Researcher: The target is a bacterial protein annotated as calpastatin, possibly one domain of it: MPDETSLDRFVEAQTLAYPTALAEIRRGAKRSHWMWFIFPQIAGLGQSPTARHFAIRSLDEARAYLDNPVLGIRYVECVEALQDLTVSDPIAVFGEIDAMKLRSSLTLFEQARLLALFAAALDRWFAGKRDDATLSLLEEAPPSR

The starting design is a 94-residue minibinder: SEEDFSPEFLKGLKKLLKDLEKIADAAEAAHPDDPEARIKIYDKAFAKAIKRLEKIAKAQGVTPEITYDGIMWLLDKIDNHIFVKNIKRLAKQQ

How does it sit?

Modeller: Every structure and outcome here is predicted, and no binding has been measured. The binder's third helix supplies most of the interface. Its D79 hydrogen-bonds to target W36 and S48 and forms a salt bridge with target K101, while its F83 lies against target L45, M100 and K101. From helix 2, Y42 rests on target Q47 and D43 pairs with target R52.

Researcher: What does the first step, I87L+Q94S, do?

Modeller: It ranks far better and becomes the current lead. In helix 3, I87 sits against target L45 and M100, whereas leucine only grazes them. At the binder's tail, either residue 94 just brushes target S136. Binder N86 also shifts its packing from target L45 to Q47. These small changes don't explain so large a gain.

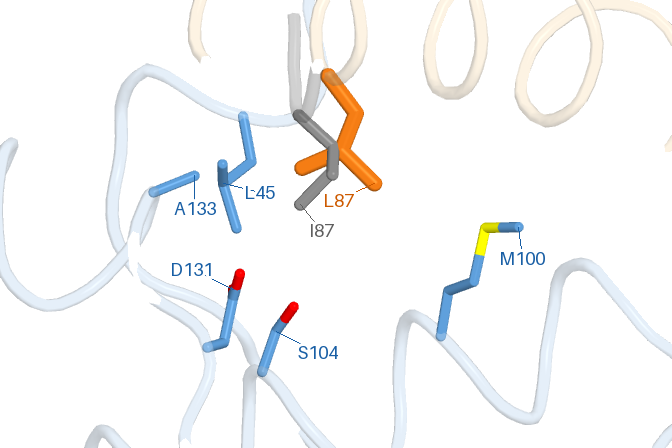
I87L, with the old side chain gray, the new one orange, and target residues including L45, M100 and A133 blue. Each close-up shows one of several predicted models, with close polar atoms joined by dashes; only those that persist from model to model count as bonds in the text.

Researcher: And L75A+D76A+D79T, in helix 3?

Modeller: Predicted affinity falls sharply. In the current lead, D76 hydrogen-bonds to target H33, D79 engages target W36, S48 and K101, and L75 is peripheral. The variant cannot be placed reliably. Losing the aspartates' polar contacts is a likely cause, though no swap is isolated.

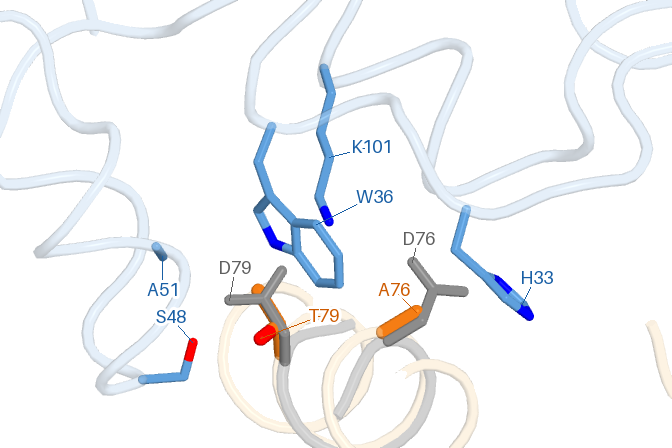
D79T and D76A laid onto the earlier pose, near target H33, W36, S48 and K101.

Researcher: How does N80D+F83Y fare?

Modeller: It comes out far behind in the prediction. Binder residue 80 trades a hydrogen bond to target K101 for a salt bridge, but brings negative charge near target D98. The tyrosine adds contact with target M100 and a hydrogen bond to target S104. Charge repulsion, or the cost of burying a hydroxyl, may outweigh those additions.

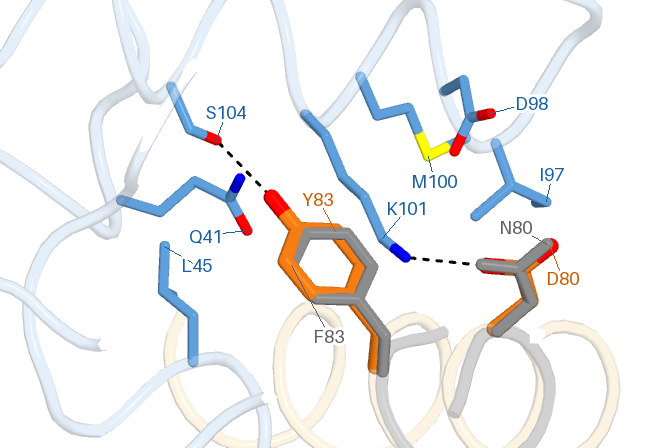
F83Y and N80D beside target L45, D98, K101 and S104.

Researcher: What about S1T+R38F+N86Q?

Modeller: That ranks far worse. Binder N86 hydrogen-bonds to target Q47 and the backbone of G44 and L45, and the longer glutamine keeps only the G44 bond. In helix 2, F38 touches target Q47 but cannot hydrogen-bond as arginine does. T1 gains contact with target R31. The thinner polar network on the target loop plausibly accounts for the drop.

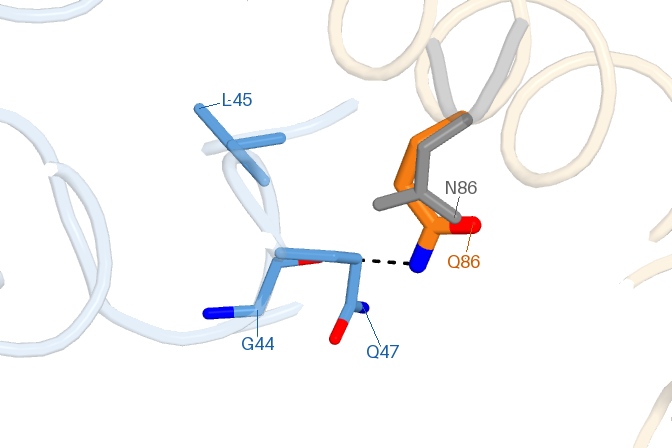
N86Q beside target G44, L45 and Q47.

Researcher: And E3D+M72F?

Modeller: Predicted affinity is lower. Binder residue 3 has no stable contact either way. In helix 3, F72 keeps methionine's contact with target H33 and adds W36, but binder R38 loses its hydrogen bond to target Q47, and N86 its packing there. Those losses may outweigh the added aromatic contact.

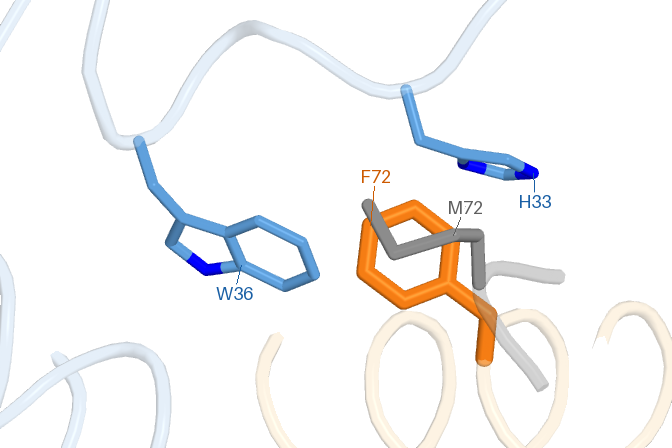
M72F beside target H33 and W36.

Researcher: What happens with I39Q+N80V+F83L?

Modeller: It ranks about the same, so the current lead stays. Q39 adds a hydrogen bond to the backbone of target Q47, while V80 and L83 both let go of target K101. The binder shifts, gaining contacts with target H33 through Y68 and D69 but losing D79's bond to target W36. Gains and losses may cancel.

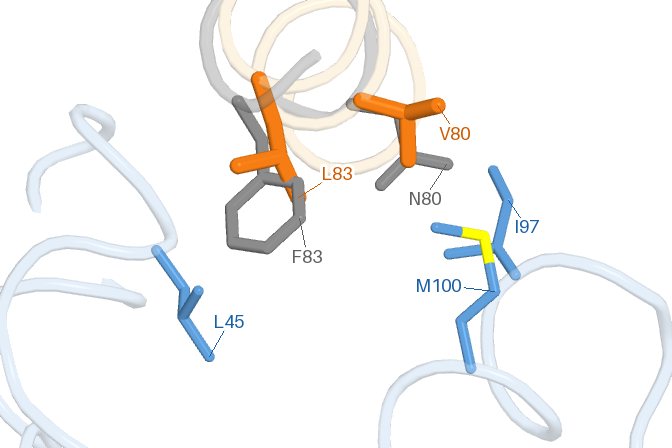
F83L and N80V near target L45, I97 and M100, with the old binder laid onto the new pose.

Researcher: And I82H alone?

Modeller: It ranks far worse. In helix 3, I82 leans on target Q47, and with histidine no dependable binding position emerges. A polar ring probably fits poorly where the branched hydrocarbon meets this loop.

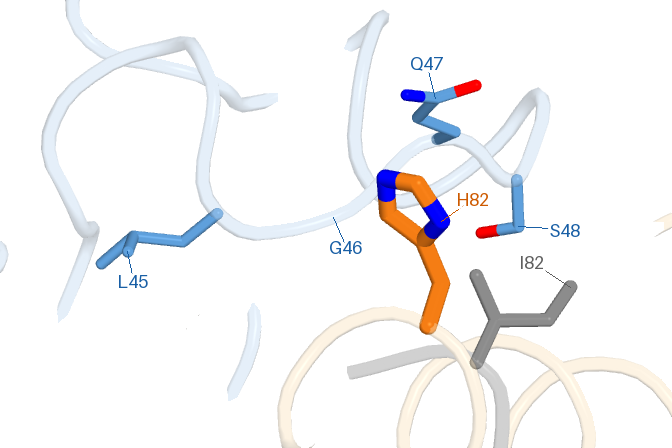
I82H beside target L45, G46, Q47 and S48.

Researcher: How about M72Q+N86A?

Modeller: Predicted affinity falls a long way. Q72 gives up methionine's contact with target H33. A86 touches target L45 but has no amide to bond with G44, L45 or Q47. Binder D79 also loses its salt bridge to target K101. Any of these losses could contribute.

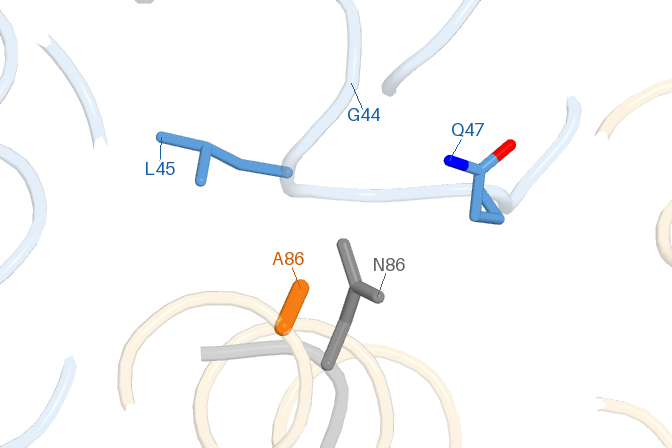
N86A beside target G44, L45 and Q47.

Researcher: What does L75M+F83I do?

Modeller: It lands far behind in the prediction. M75 settles against target T50, and I83 keeps target L45 and K101 while adding G46. Elsewhere, binder M72 leaves target H33, D79 stops packing against target W36, and N86 loses its bond to target G44. Helix 3 may be seated less well.

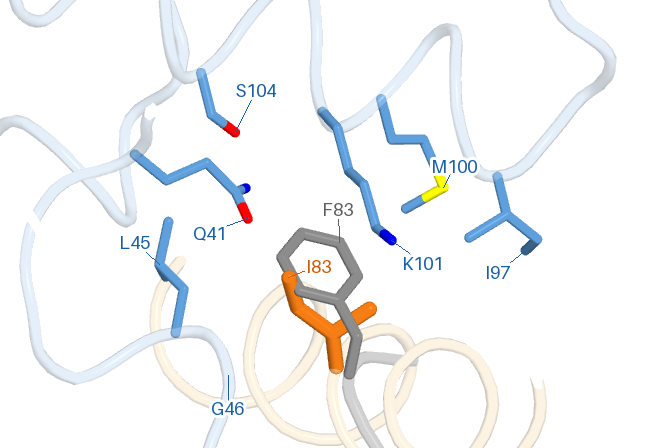
F83I among target L45, G46, M100 and K101.

Researcher: And F83W?

Modeller: Predicted affinity rises, making this the current lead. Tryptophan keeps phenylalanine's contacts with target L45 and K101, reaches M100, and hydrogen-bonds to Q41. As the only swap, it earns the credit, probably because the indole fills the site more fully while offering an NH donor.

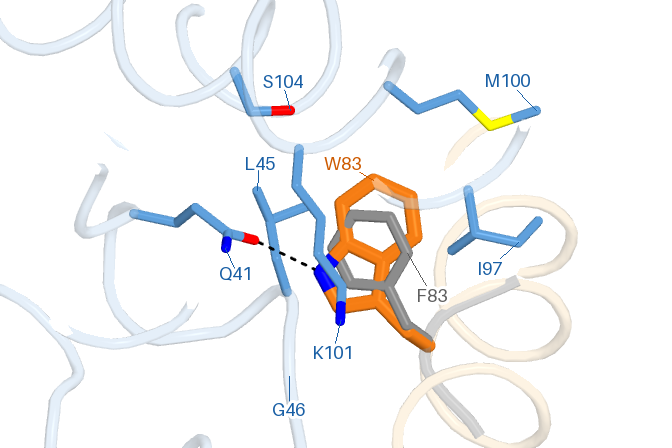
F83W among target Q41, L45, M100 and K101.

Researcher: What about Y42S, in helix 2?

Modeller: It ranks far worse. Tyrosine's ring covers target Q47, which serine hardly reaches. Binder F46 also loses target S48 and P49, suggesting that the ring helps hold helix 2 in place.

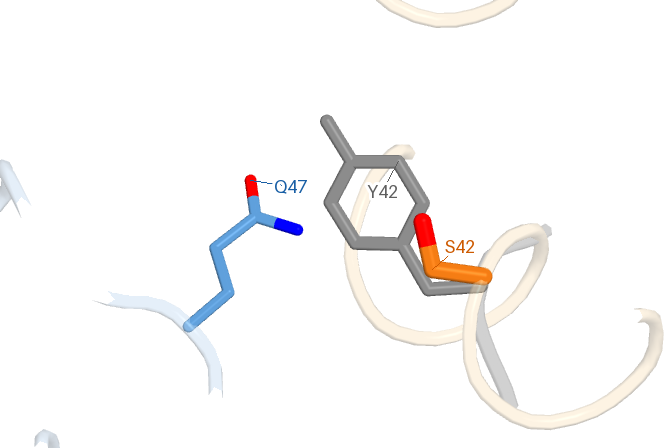
Y42S beside target Q47, with the old binder laid onto the new pose.

Researcher: And S94Q, restoring the starting tail?

Modeller: Predicted affinity is essentially unchanged, and S94 stays. Glutamine hydrogen-bonds to target S136 where serine has no lasting contact, but a bond at a flexible chain end may be worth little.

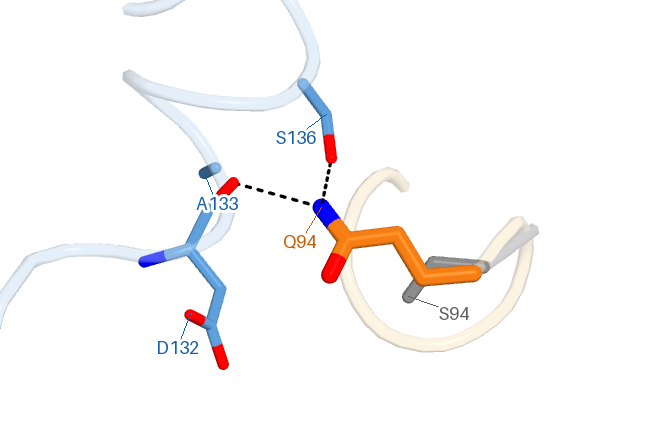
S94Q near target D132, A133 and S136.

Researcher: What about restoring isoleucine with L87I?

Modeller: It comes out about level, so the current lead keeps L87. Isoleucine rests on target L45, which leucine only skims. Neither reversal matters much in this background, leaving the first step's gain unexplained.

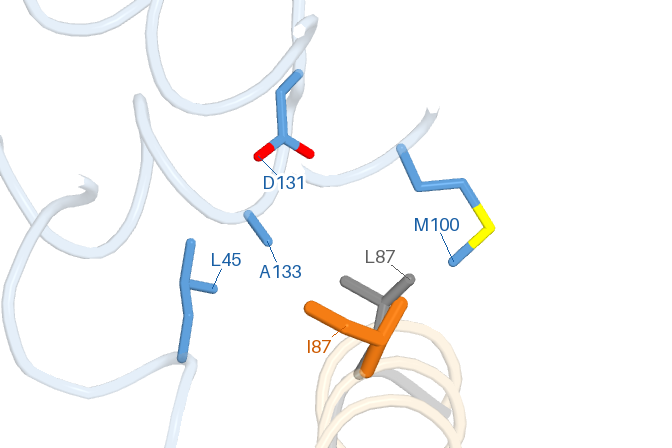
L87I near target L45, M100 and A133.

Researcher: How does F46E+L75K+L87I fare?

Modeller: It ranks better, and all three swaps enter the current lead. In helix 2, E46 keeps contact with target P49 but not S48. K75 lies along target W36, as leucine does, and its amine adds a hydrogen bond to target T50. I87 makes only glancing contact. The new bond is a plausible contributor, but the swaps at 46 and 75 are not separated.

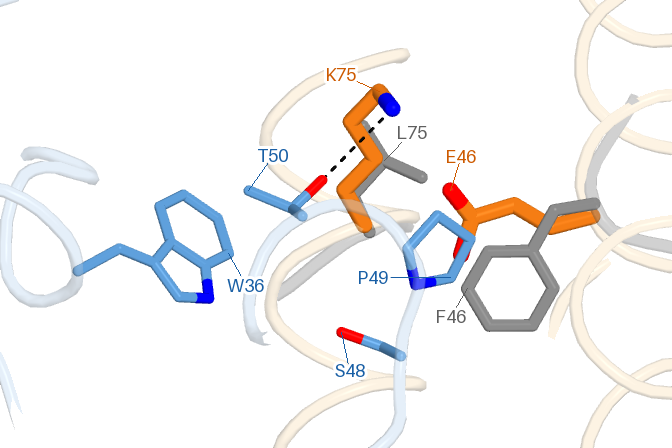
F46E and L75K beside target W36, S48, P49 and T50.

Researcher: And G12D+P35A+M72L?

Modeller: The ranking hardly moves, and none is kept. Residue 12, in helix 1, makes no consistent contact, and residue 35, in helix 2, still only brushes target Q47. L72 takes over methionine's contact with target H33, so the interface changes little.

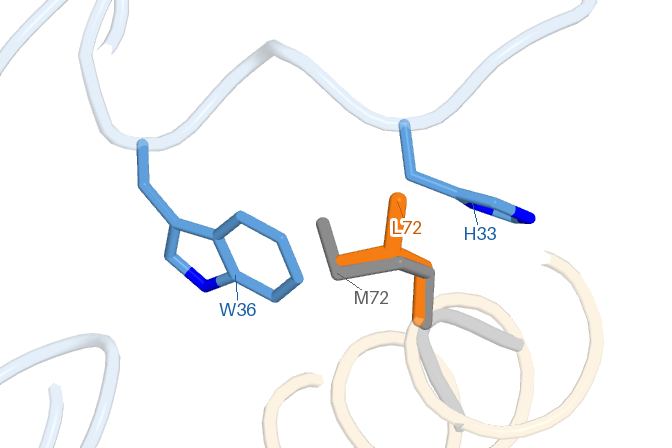
M72L beside target H33 and W36.

Researcher: What does D79E+I82Y do?

Modeller: Predicted affinity is far lower. The longer E79 bonds to target S48 and the loop backbone, abandoning aspartate's links to target W36 and K101. Y82 spreads from target Q47 onto S48. Binder R38 and K75 also lose their bonds to target Q47 and T50. The added bulk may disturb a closely fitted network.

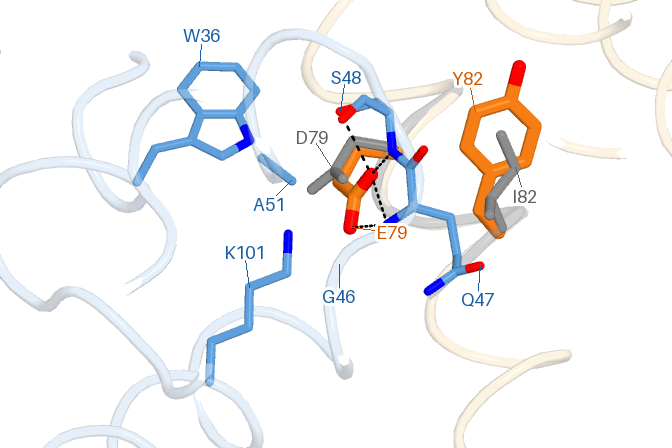
D79E and I82Y among target W36, Q47, S48 and K101.

Researcher: Which design is best overall?

Modeller: The one carrying F46E+L75K+F83W+Q94S relative to the start. It ranks far better than the starting design, with a confidently predicted interface: SEEDFSPEFLKGLKKLLKDLEKIADAAEAAHPDDPEARIKIYDKAEAKAIKRLEKIAKAQGVTPEITYDGIMWLKDKIDNHIWVKNIKRLAKQS

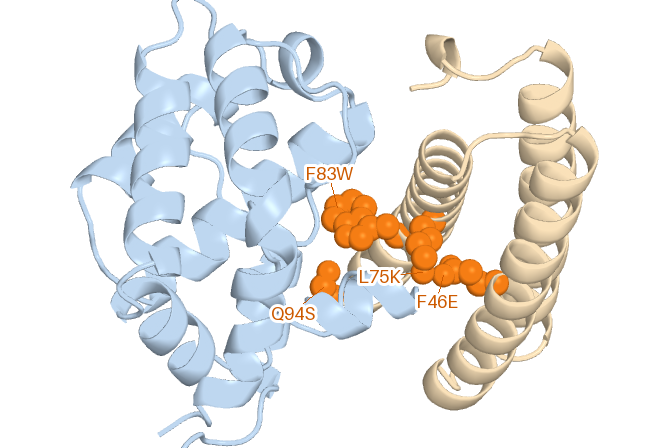
The final complex, with the target pale blue, the binder pale orange, and side chains that differ from the start as orange spheres.

Researcher: What does this target want from a binder?

Modeller: The predictions favor a helix combining short polar side chains with well-fitted hydrophobic ones. On the binder, that means tryptophan at 83 for target Q41, L45, M100 and K101, aspartate at 79 for target W36, S48 and K101, and asparagine at 86 for the backbone of target G44 and L45. Binder I82 and Y42 cover target Q47, while binder D76, N80 and D43 meet target H33, K101 and R52 respectively. Lysine at 75, reaching target T50, is favored together with glutamate at 46.

The predictions disfavor serine at 42 and histidine at 82. Variants that alter D79 or N86 also fall far behind, though always alongside other swaps. Binder positions 87 and 94 appear tolerant of the alternatives tried.